Editing a nanobody against a NifU domain protein

The target was the NIF system FeS cluster assembly NifU C-terminal domain-containing protein from Candidatus Azambacteria.

Target sequence: MTKDSKAKIRKVLNAIRPALALHAGDVELVDFEKKSGVVTLRLKGGCMACPFSPMTGKEIEKILKREAAEVKKVKIIN

Starting nanobody, numbered sequentially along the chain: DVQLVESGGGSVQAGGSLRLSCAASGRTPNLAVAAWFRQAPGKEREFVVAILLLIRTTSYADSVKGRFTISVDNAKDTVYLQMNSLKPEDTAVYYCAAVEEDDDDGKATKYWGLGTQVTVSS

Folding the sequences together gives this model.
Amino acid sequence: MTKDSKAKIRKVLNAIRPALALHAGDVELVDFEKKSGVVTLRLKGGCMACPFSPMTGKEIEKILKREAAEVKKVKIIN
Amino acid sequence: DVQLVESGGGSVQAGGSLRLSCAASGRTPNLAVAAWFRQAPGKEREFVVAILLLIRTTSYADSVKGRFTISVDNAKDTVYLQMNSLKPEDTAVYYCAAVEEDDDDGKATKYWGLGTQVTVSS
């Protein structure tokens, strides 16, 4: 597992956090599986069914794939 | 401190266009995020669009994608929402929101405007 891949993922997540904070939300990097390219994230706080629903799964995945090519899939856990 | 003031709301017929502005007054904020939300009568406030300035990416709600465009004028500390092909379903109070870049404290400061009414008649 390379530090470079996790560092890119954390940088992208840190850029997303302010948008999540508009609804008292946050995001935590739980795991990155380099072999499969799967990132596991935990969404915290706020209303999980709120207006940022487009940002919770698909939009976060789109941004991560664009900024870190090693990312193939994002899995959201509670 | 920083206050957000929306303008450009009004009444328009379906198919028309409006351009909303959101200006910061007081000091100049160091923005990390600018966003628009809207709230129709009897409904919860819903996400319209956000621009994540640190990574220069924009996310639109599916209901407005292709019709609305967010932009930022850094020289004027102003955020715009261009709304084209307006529908009656777009009728709402539109709120500007912003989040400042943190200093070393790790807390992001959030700002909300007071809202501007947009009414779209069929």

All structures and binding outcomes here were predicted by computation, and none was measured.

Design 1. A32R+T57N+S59R left predicted affinity about the same. The starting nanobody could not be placed reliably on the target. In this variant, Arg32 in CDR1 lay against target Pro18, while in CDR2 Asn57 met Ile63 and hydrogen-bonded to Arg66, and Arg59 met Glu59. These contacts brought no clear gain, so the start remained the best design so far.

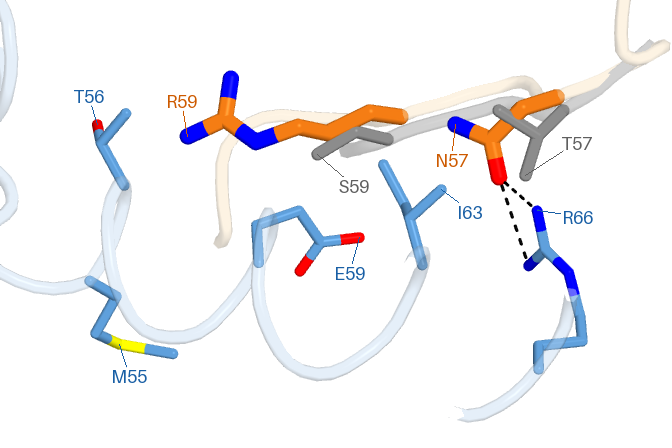
S59R and T57N with target Glu59, Ile63 and Arg66; in close-ups, old side chains are gray, new ones orange and target residues blue. Throughout, dashed lines are the polar contacts of just the one model drawn; the text goes by what most predictions agree on, which may be fewer bonds.

Design 2. L52P+A97S, in CDR2 and CDR3, lowered predicted affinity. Proline restricts the backbone and may have distorted CDR2, but neither version had a dependable placement, so the contacts offered no explanation.

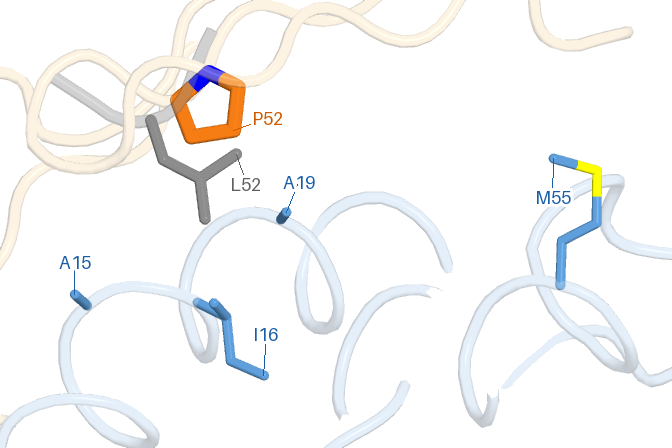
L52P with target Ala15, Ile16, Ala19 and Met55.

Design 3. With V33I, the modelled interaction got weaker. The edit added one carbon to a branched CDR1 side chain. Room may have been limited there, though the binding position stayed too uncertain to tell.

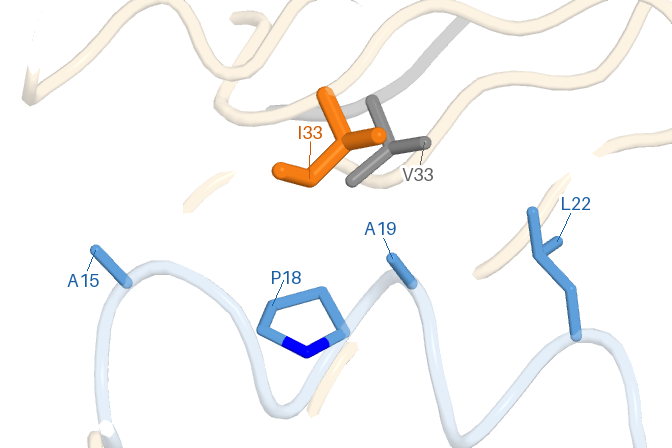
V33I with target Ala15, Pro18, Ala19 and Leu22.

Design 4. S59G+A98V+K110W gave lower predicted affinity. It removed a hydroxyl from CDR2 and added hydrophobic bulk to CDR3. No reliable arrangement emerged, and the loss could not be assigned to any one edit.

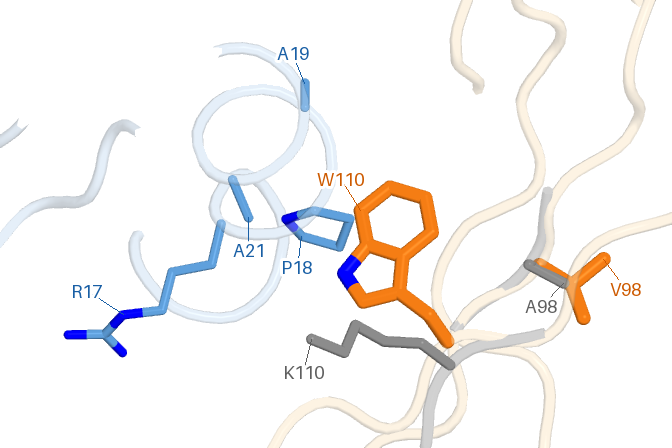
K110W and A98V with target Arg17, Pro18, Ala19 and Ala21, the old binder laid onto the new pose.

Design 5. V99T made little difference to the modelled interaction. Thr99 in CDR3 rested against target Pro18 and Leu22. Threonine resembles valine in shape, but its hydroxyl probably had little to offer these nonpolar neighbours. The edit was not kept.

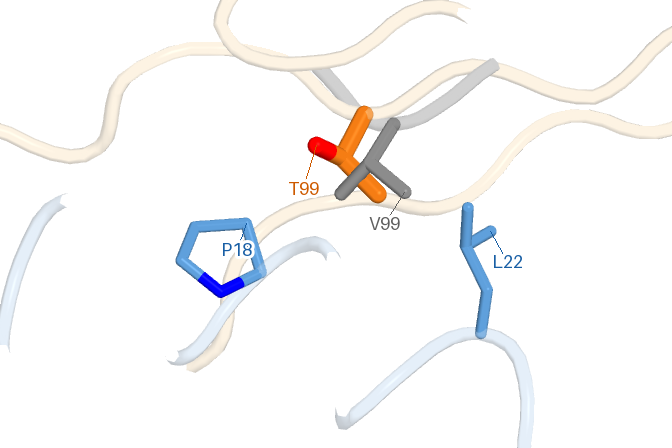
V99T with target Pro18 and Leu22.

Design 6. For I55S+S59Y, predicted affinity was lower. CDR2 gave up a hydrophobic side chain at 55 and gained a ring at 59. The nanobody still had no settled position from which to read a cause.

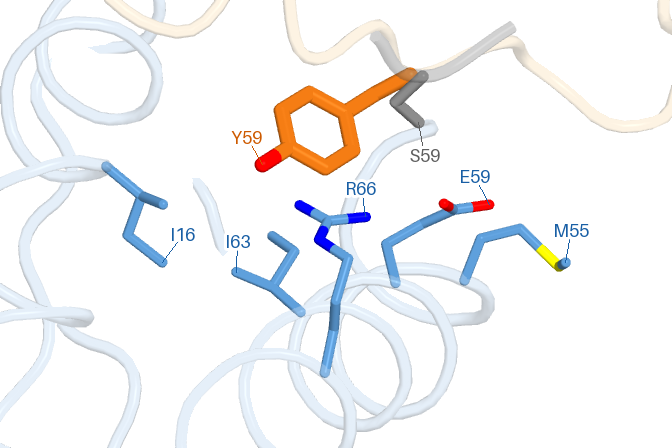
S59Y with target Met55, Glu59, Ile63 and Arg66.

Design 7. I55L+T57Y made the modelled interaction much stronger and became the best design so far. Where the start had no dependable fit, CDR2 now lay against the target's helices. Leu55 touched Ala15 and Glu67, with a backbone hydrogen bond to Arg66. Tyr57 contacted Met55, Glu59, Lys62, Ile63 and Arg66, and hydrogen-bonded to Glu59. Tyrosine plausibly suited this mixed surface, offering a ring to nonpolar atoms and a hydroxyl to the acid, although the two edits shared the credit.

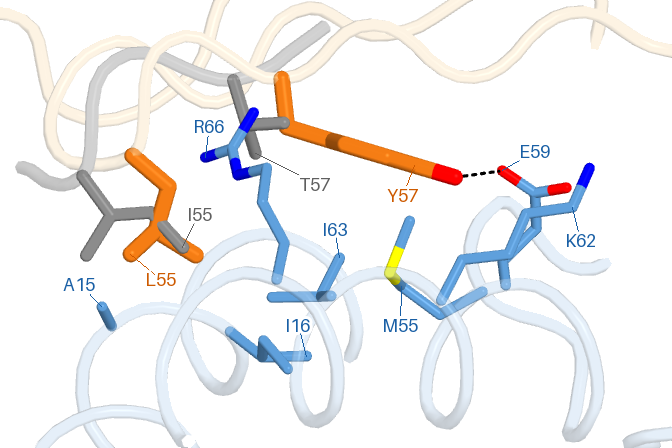
T57Y and I55L with target Ala15, Ile16, Met55, Glu59, Lys62, Ile63 and Arg66.

Design 8. L52F left predicted affinity essentially unchanged and was not kept. Leu52 had touched target Ile16, Ala19 and Met55; Phe52 retained only the last two. Binder Ala108 gained Pro18, but Val33 lost it, Leu55 lost Glu67, and Tyr57 no longer lay against Arg66. The ring seemed to fit by shifting the interface without improving it.

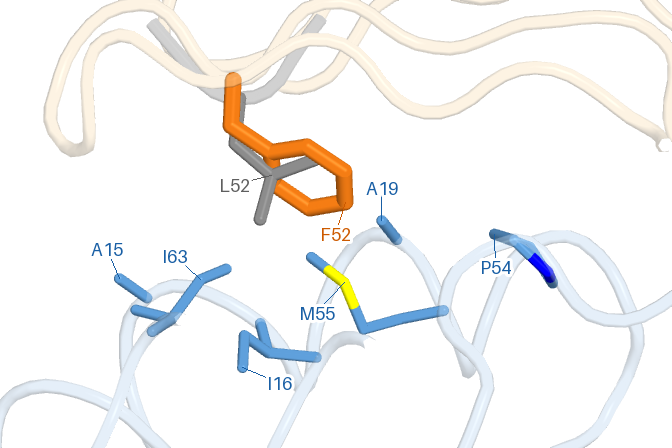
L52F with target Ile16, Ala19 and Met55.

Design 9. With A32K+R56D, the modelled interaction held roughly level. Lys32 touched target Pro18 as alanine had. In CDR2, Asp56 kept the backbone hydrogen bond to Arg66, which may explain why reversing the charge was tolerated. Binder Leu54 gained Ala15 and Glu101 gained Pro18, while Tyr57 stopped pressing against Glu59 and Ser59 lost its hydrogen bond to the Pro54 backbone. Design 7 stayed the best design so far.

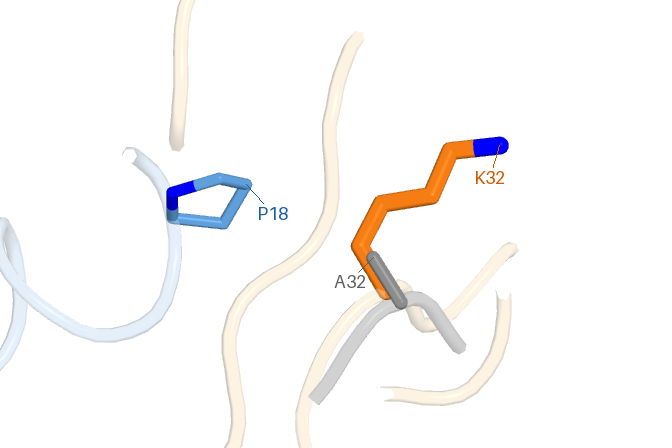
A32K with target Pro18.

Design 10. Y57T+V99I sharply lowered predicted affinity. Tyr57 had spanned the target from Met55 to Arg66, and Val99 had touched Pro18 and Leu22; afterwards the nanobody could not be placed with confidence. Threonine was probably too short to replace the ring, but the larger Ile99 may also have contributed.

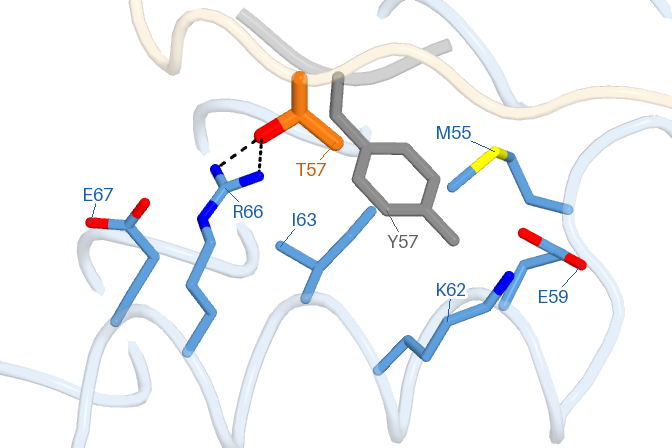
Y57T with target Met55, Glu59, Lys62, Ile63 and Arg66.

Design 11. Under V33D+S59M, the modelled interaction got much weaker. Val33 had covered target Pro18 and Ala19, and Ser59 had hydrogen-bonded to Glu59 and the Pro54 backbone. The variant had no reliable placement. A charge against a nonpolar patch and the loss of a hydroxyl were both plausible causes.

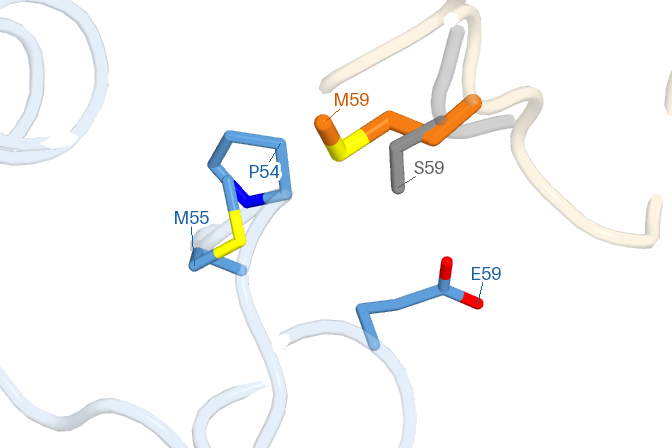
S59M with target Pro54, Met55 and Glu59.

Design 12. A35I+L55G brought a large fall in predicted affinity. Ala35 in CDR1 had only grazed target Leu22, whereas Leu55 had engaged Ala15, Arg66 and Glu67. The fit became uncertain. Glycine removed a hydrophobic side chain and may have loosened CDR2, while isoleucine may have crowded position 35.

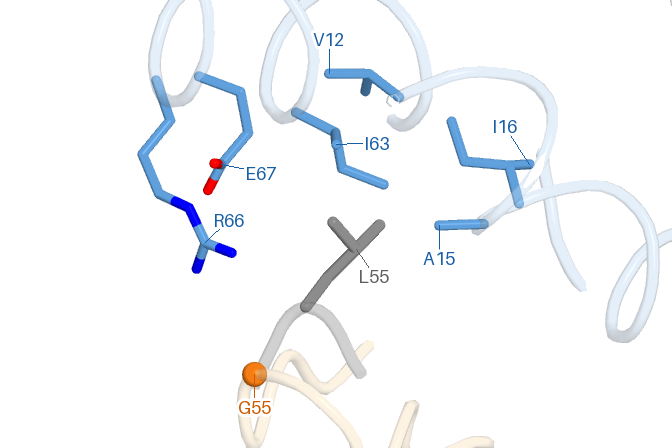
L55G with target Ala15, Arg66 and Glu67, the variant laid onto the earlier design's pose.

Design 13. Y57K made predicted affinity far lower. Tyrosine's broad contact and its hydrogen bond to target Glu59 gave way to an undefined binding position. Lysine might have paired with Glu59, but it lacked the flat ring and brought positive charge near the target's Lys62 and Arg66. This single edit showed that the model depended on position 57.

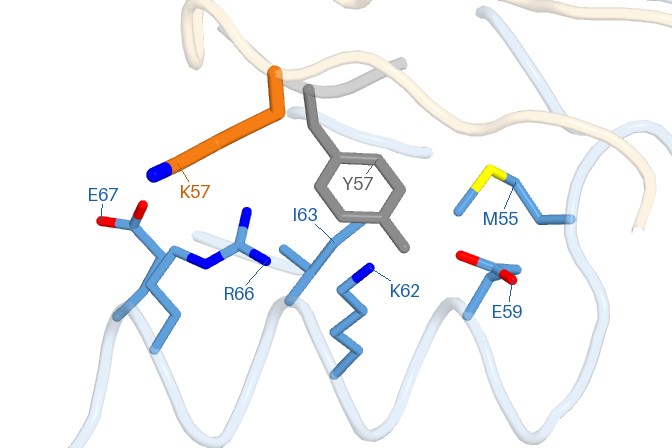
Y57K with target Glu59, Lys62, Ile63 and Arg66.

Design 14. L55K greatly weakened the modelled interaction. Leu55 had sat against target Ala15 and Glu67, and with lysine no trustworthy arrangement remained. The nearby acid evidently did not make this a good site for a positive charge; leucine's branched, nonpolar shape probably mattered more.

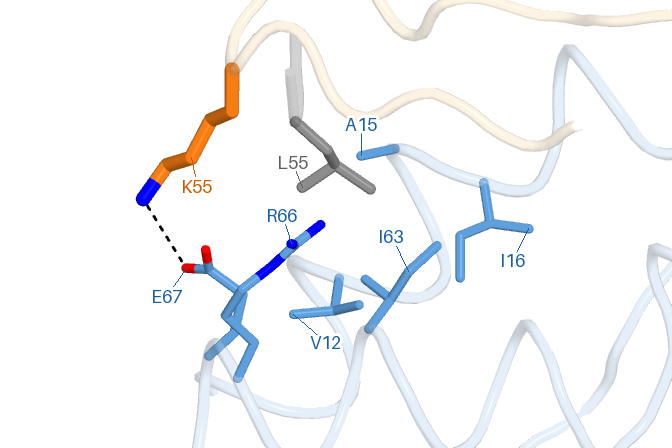
L55K with target Ala15, Ile16, Ile63, Arg66 and Glu67.

Design 15. L52I+K107R+K110I raised predicted affinity and became the best design so far. Ile52 kept leucine's contacts with target Ile16, Ala19 and Met55. In CDR3, neither residue at 107 had a lasting contact. Ile110 lost lysine's hydrogen bond to the Ala21 backbone but still lay against Ala21 and Leu22. A nonpolar side chain may have suited that pair better, though no edit was tested alone.

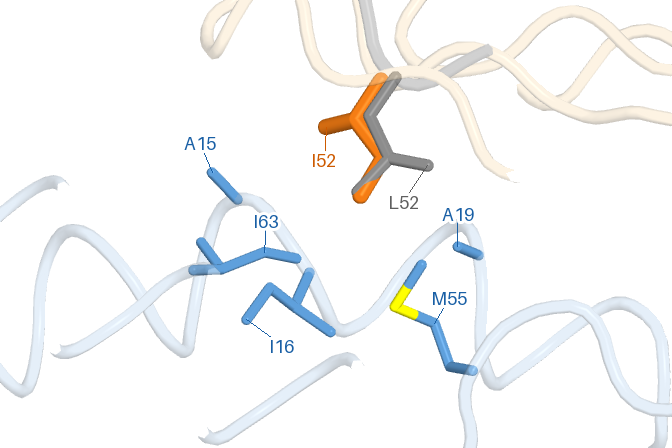
L52I with target Ile16, Ala19 and Met55.

Design 16. With V33W+S59H, predicted affinity was much lower. Trp33 kept valine's contacts with target Pro18 and Ala19 and added Leu22 and Pro54. His59 touched and hydrogen-bonded to Glu59, which serine had only brushed in design 15. However, binder Phe37 lost His23, Ile52 lost Ala19 and Tyr57 lost Met55. The larger side chains may have gained their contacts by displacing their neighbours.

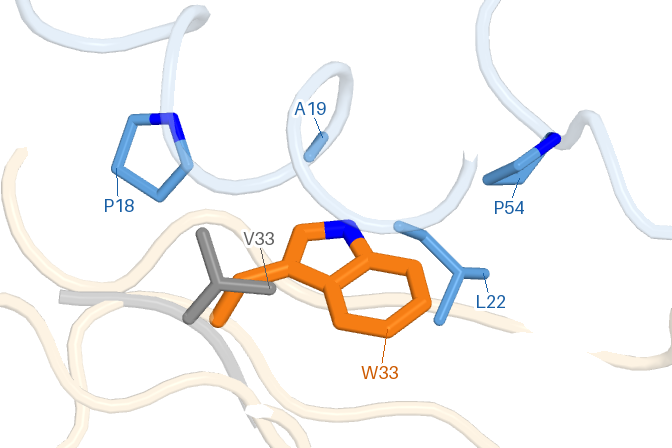
V33W with target Pro18, Ala19, Leu22 and Pro54.

Design 17. D105T left the modelled interaction about as strong as before. Neither side chain at this CDR3 position engaged the target consistently, which probably made the charge dispensable. Binder Tyr57 lost its contact with Met55 at no evident cost. The edit was not carried forward.

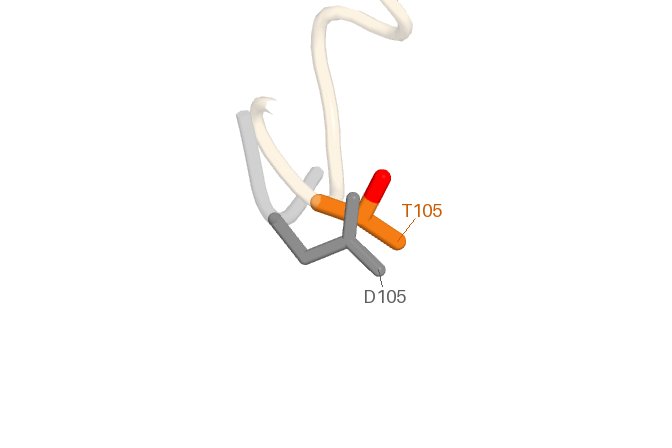
D105T, with no target residue close enough to be drawn.

Design 18. A50V strengthened the modelled interaction and became the best design so far. Ala50 in CDR2 had hardly reached target Pro54. Val50 sat against it, and the binder's framework Phe37 now did too. Although Ile52 and Tyr57 both lost Met55, the two extra methyl groups apparently filled a useful space beside the proline.

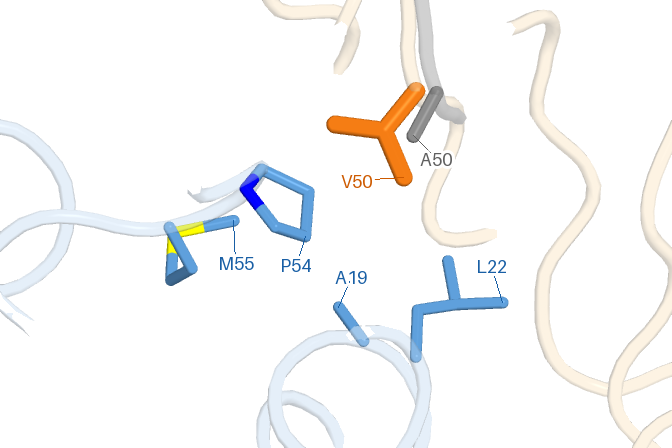
A50V with target Ala19, Leu22, Pro54 and Met55.

Design 19. Y57L lowered predicted affinity by a wide margin. Leu57 still touched target Ile63 but lost tyrosine's contact with Arg66 and its hydrogen bond to Glu59. Hydrophobicity alone seemed insufficient; as the threonine and lysine variants also suggested, the site favored tyrosine's combination of ring and hydroxyl.

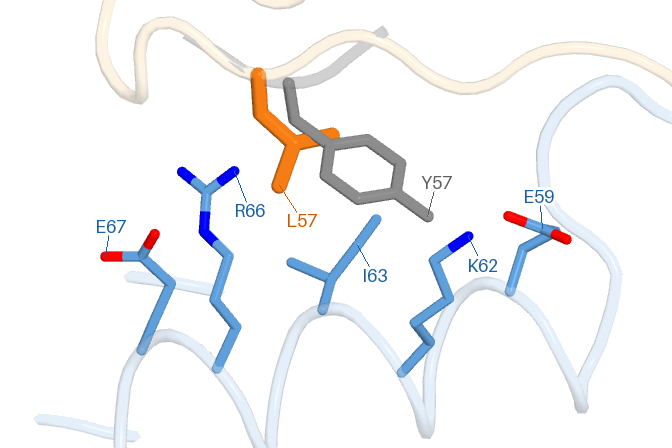
Y57L with target Glu59, Lys62, Ile63 and Arg66.

The best design overall was design 18, carrying A50V+L52I+I55L+T57Y+K107R+K110I. Its predicted affinity was far higher than the start's, and its modelled interface was of moderate confidence.

Final sequence: DVQLVESGGGSVQAGGSLRLSCAASGRTPNLAVAAWFRQAPGKEREFVVVIILLLRYTSYADSVKGRFTISVDNAKDTVYLQMNSLKPEDTAVYYCAAVEEDDDDGRATIYWGLGTQVTVSS

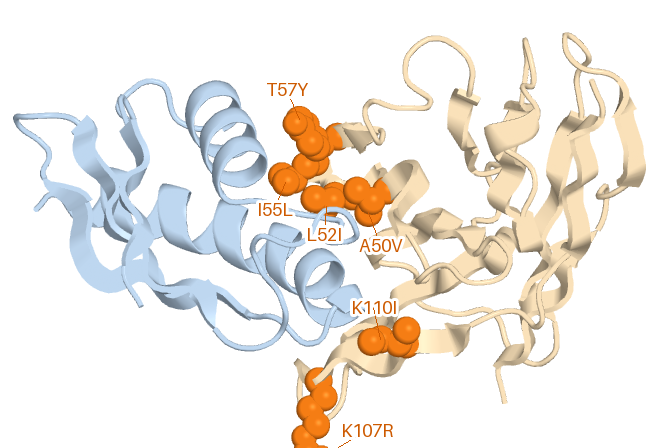
The final complex, with the target pale blue, the binder pale orange and side chains that differ from the start as orange spheres.

What did this target want from a binder? Above all, the predictions favored two CDR2 residues against its helices. Tyr57 lay on Ile63 and Arg66 and hydrogen-bonded to Glu59, as did binder Ser59. Leu55 met Ala15 and Glu67, with a backbone hydrogen bond to Arg66.

Around these, the predictions favored small to medium nonpolar side chains: binder Ala32 on Pro18, Val33 on Pro18 and Ala19, Ile52 on Ile16 and Ala19, Val99 on Pro18 and Leu22, and Ile110 on Ala21 and Leu22. Val50 covered the target's loop residue Pro54, joined by framework Phe37, which also touched Leu22, and Phe47, which also reached Phe52 and Ser53. Binder positions 32, 56 and 105 tolerated the edits tried.

The predictions argued most clearly against lysine at binder position 55 and against lysine or leucine at 57. Charge or extra bulk at 33 and glycine at 55 also looked unfavorable, though most of that evidence came from combined edits. Added contacts were no guarantee of higher predicted affinity, and the models favored a close fit that left Leu55 and Tyr57 in place.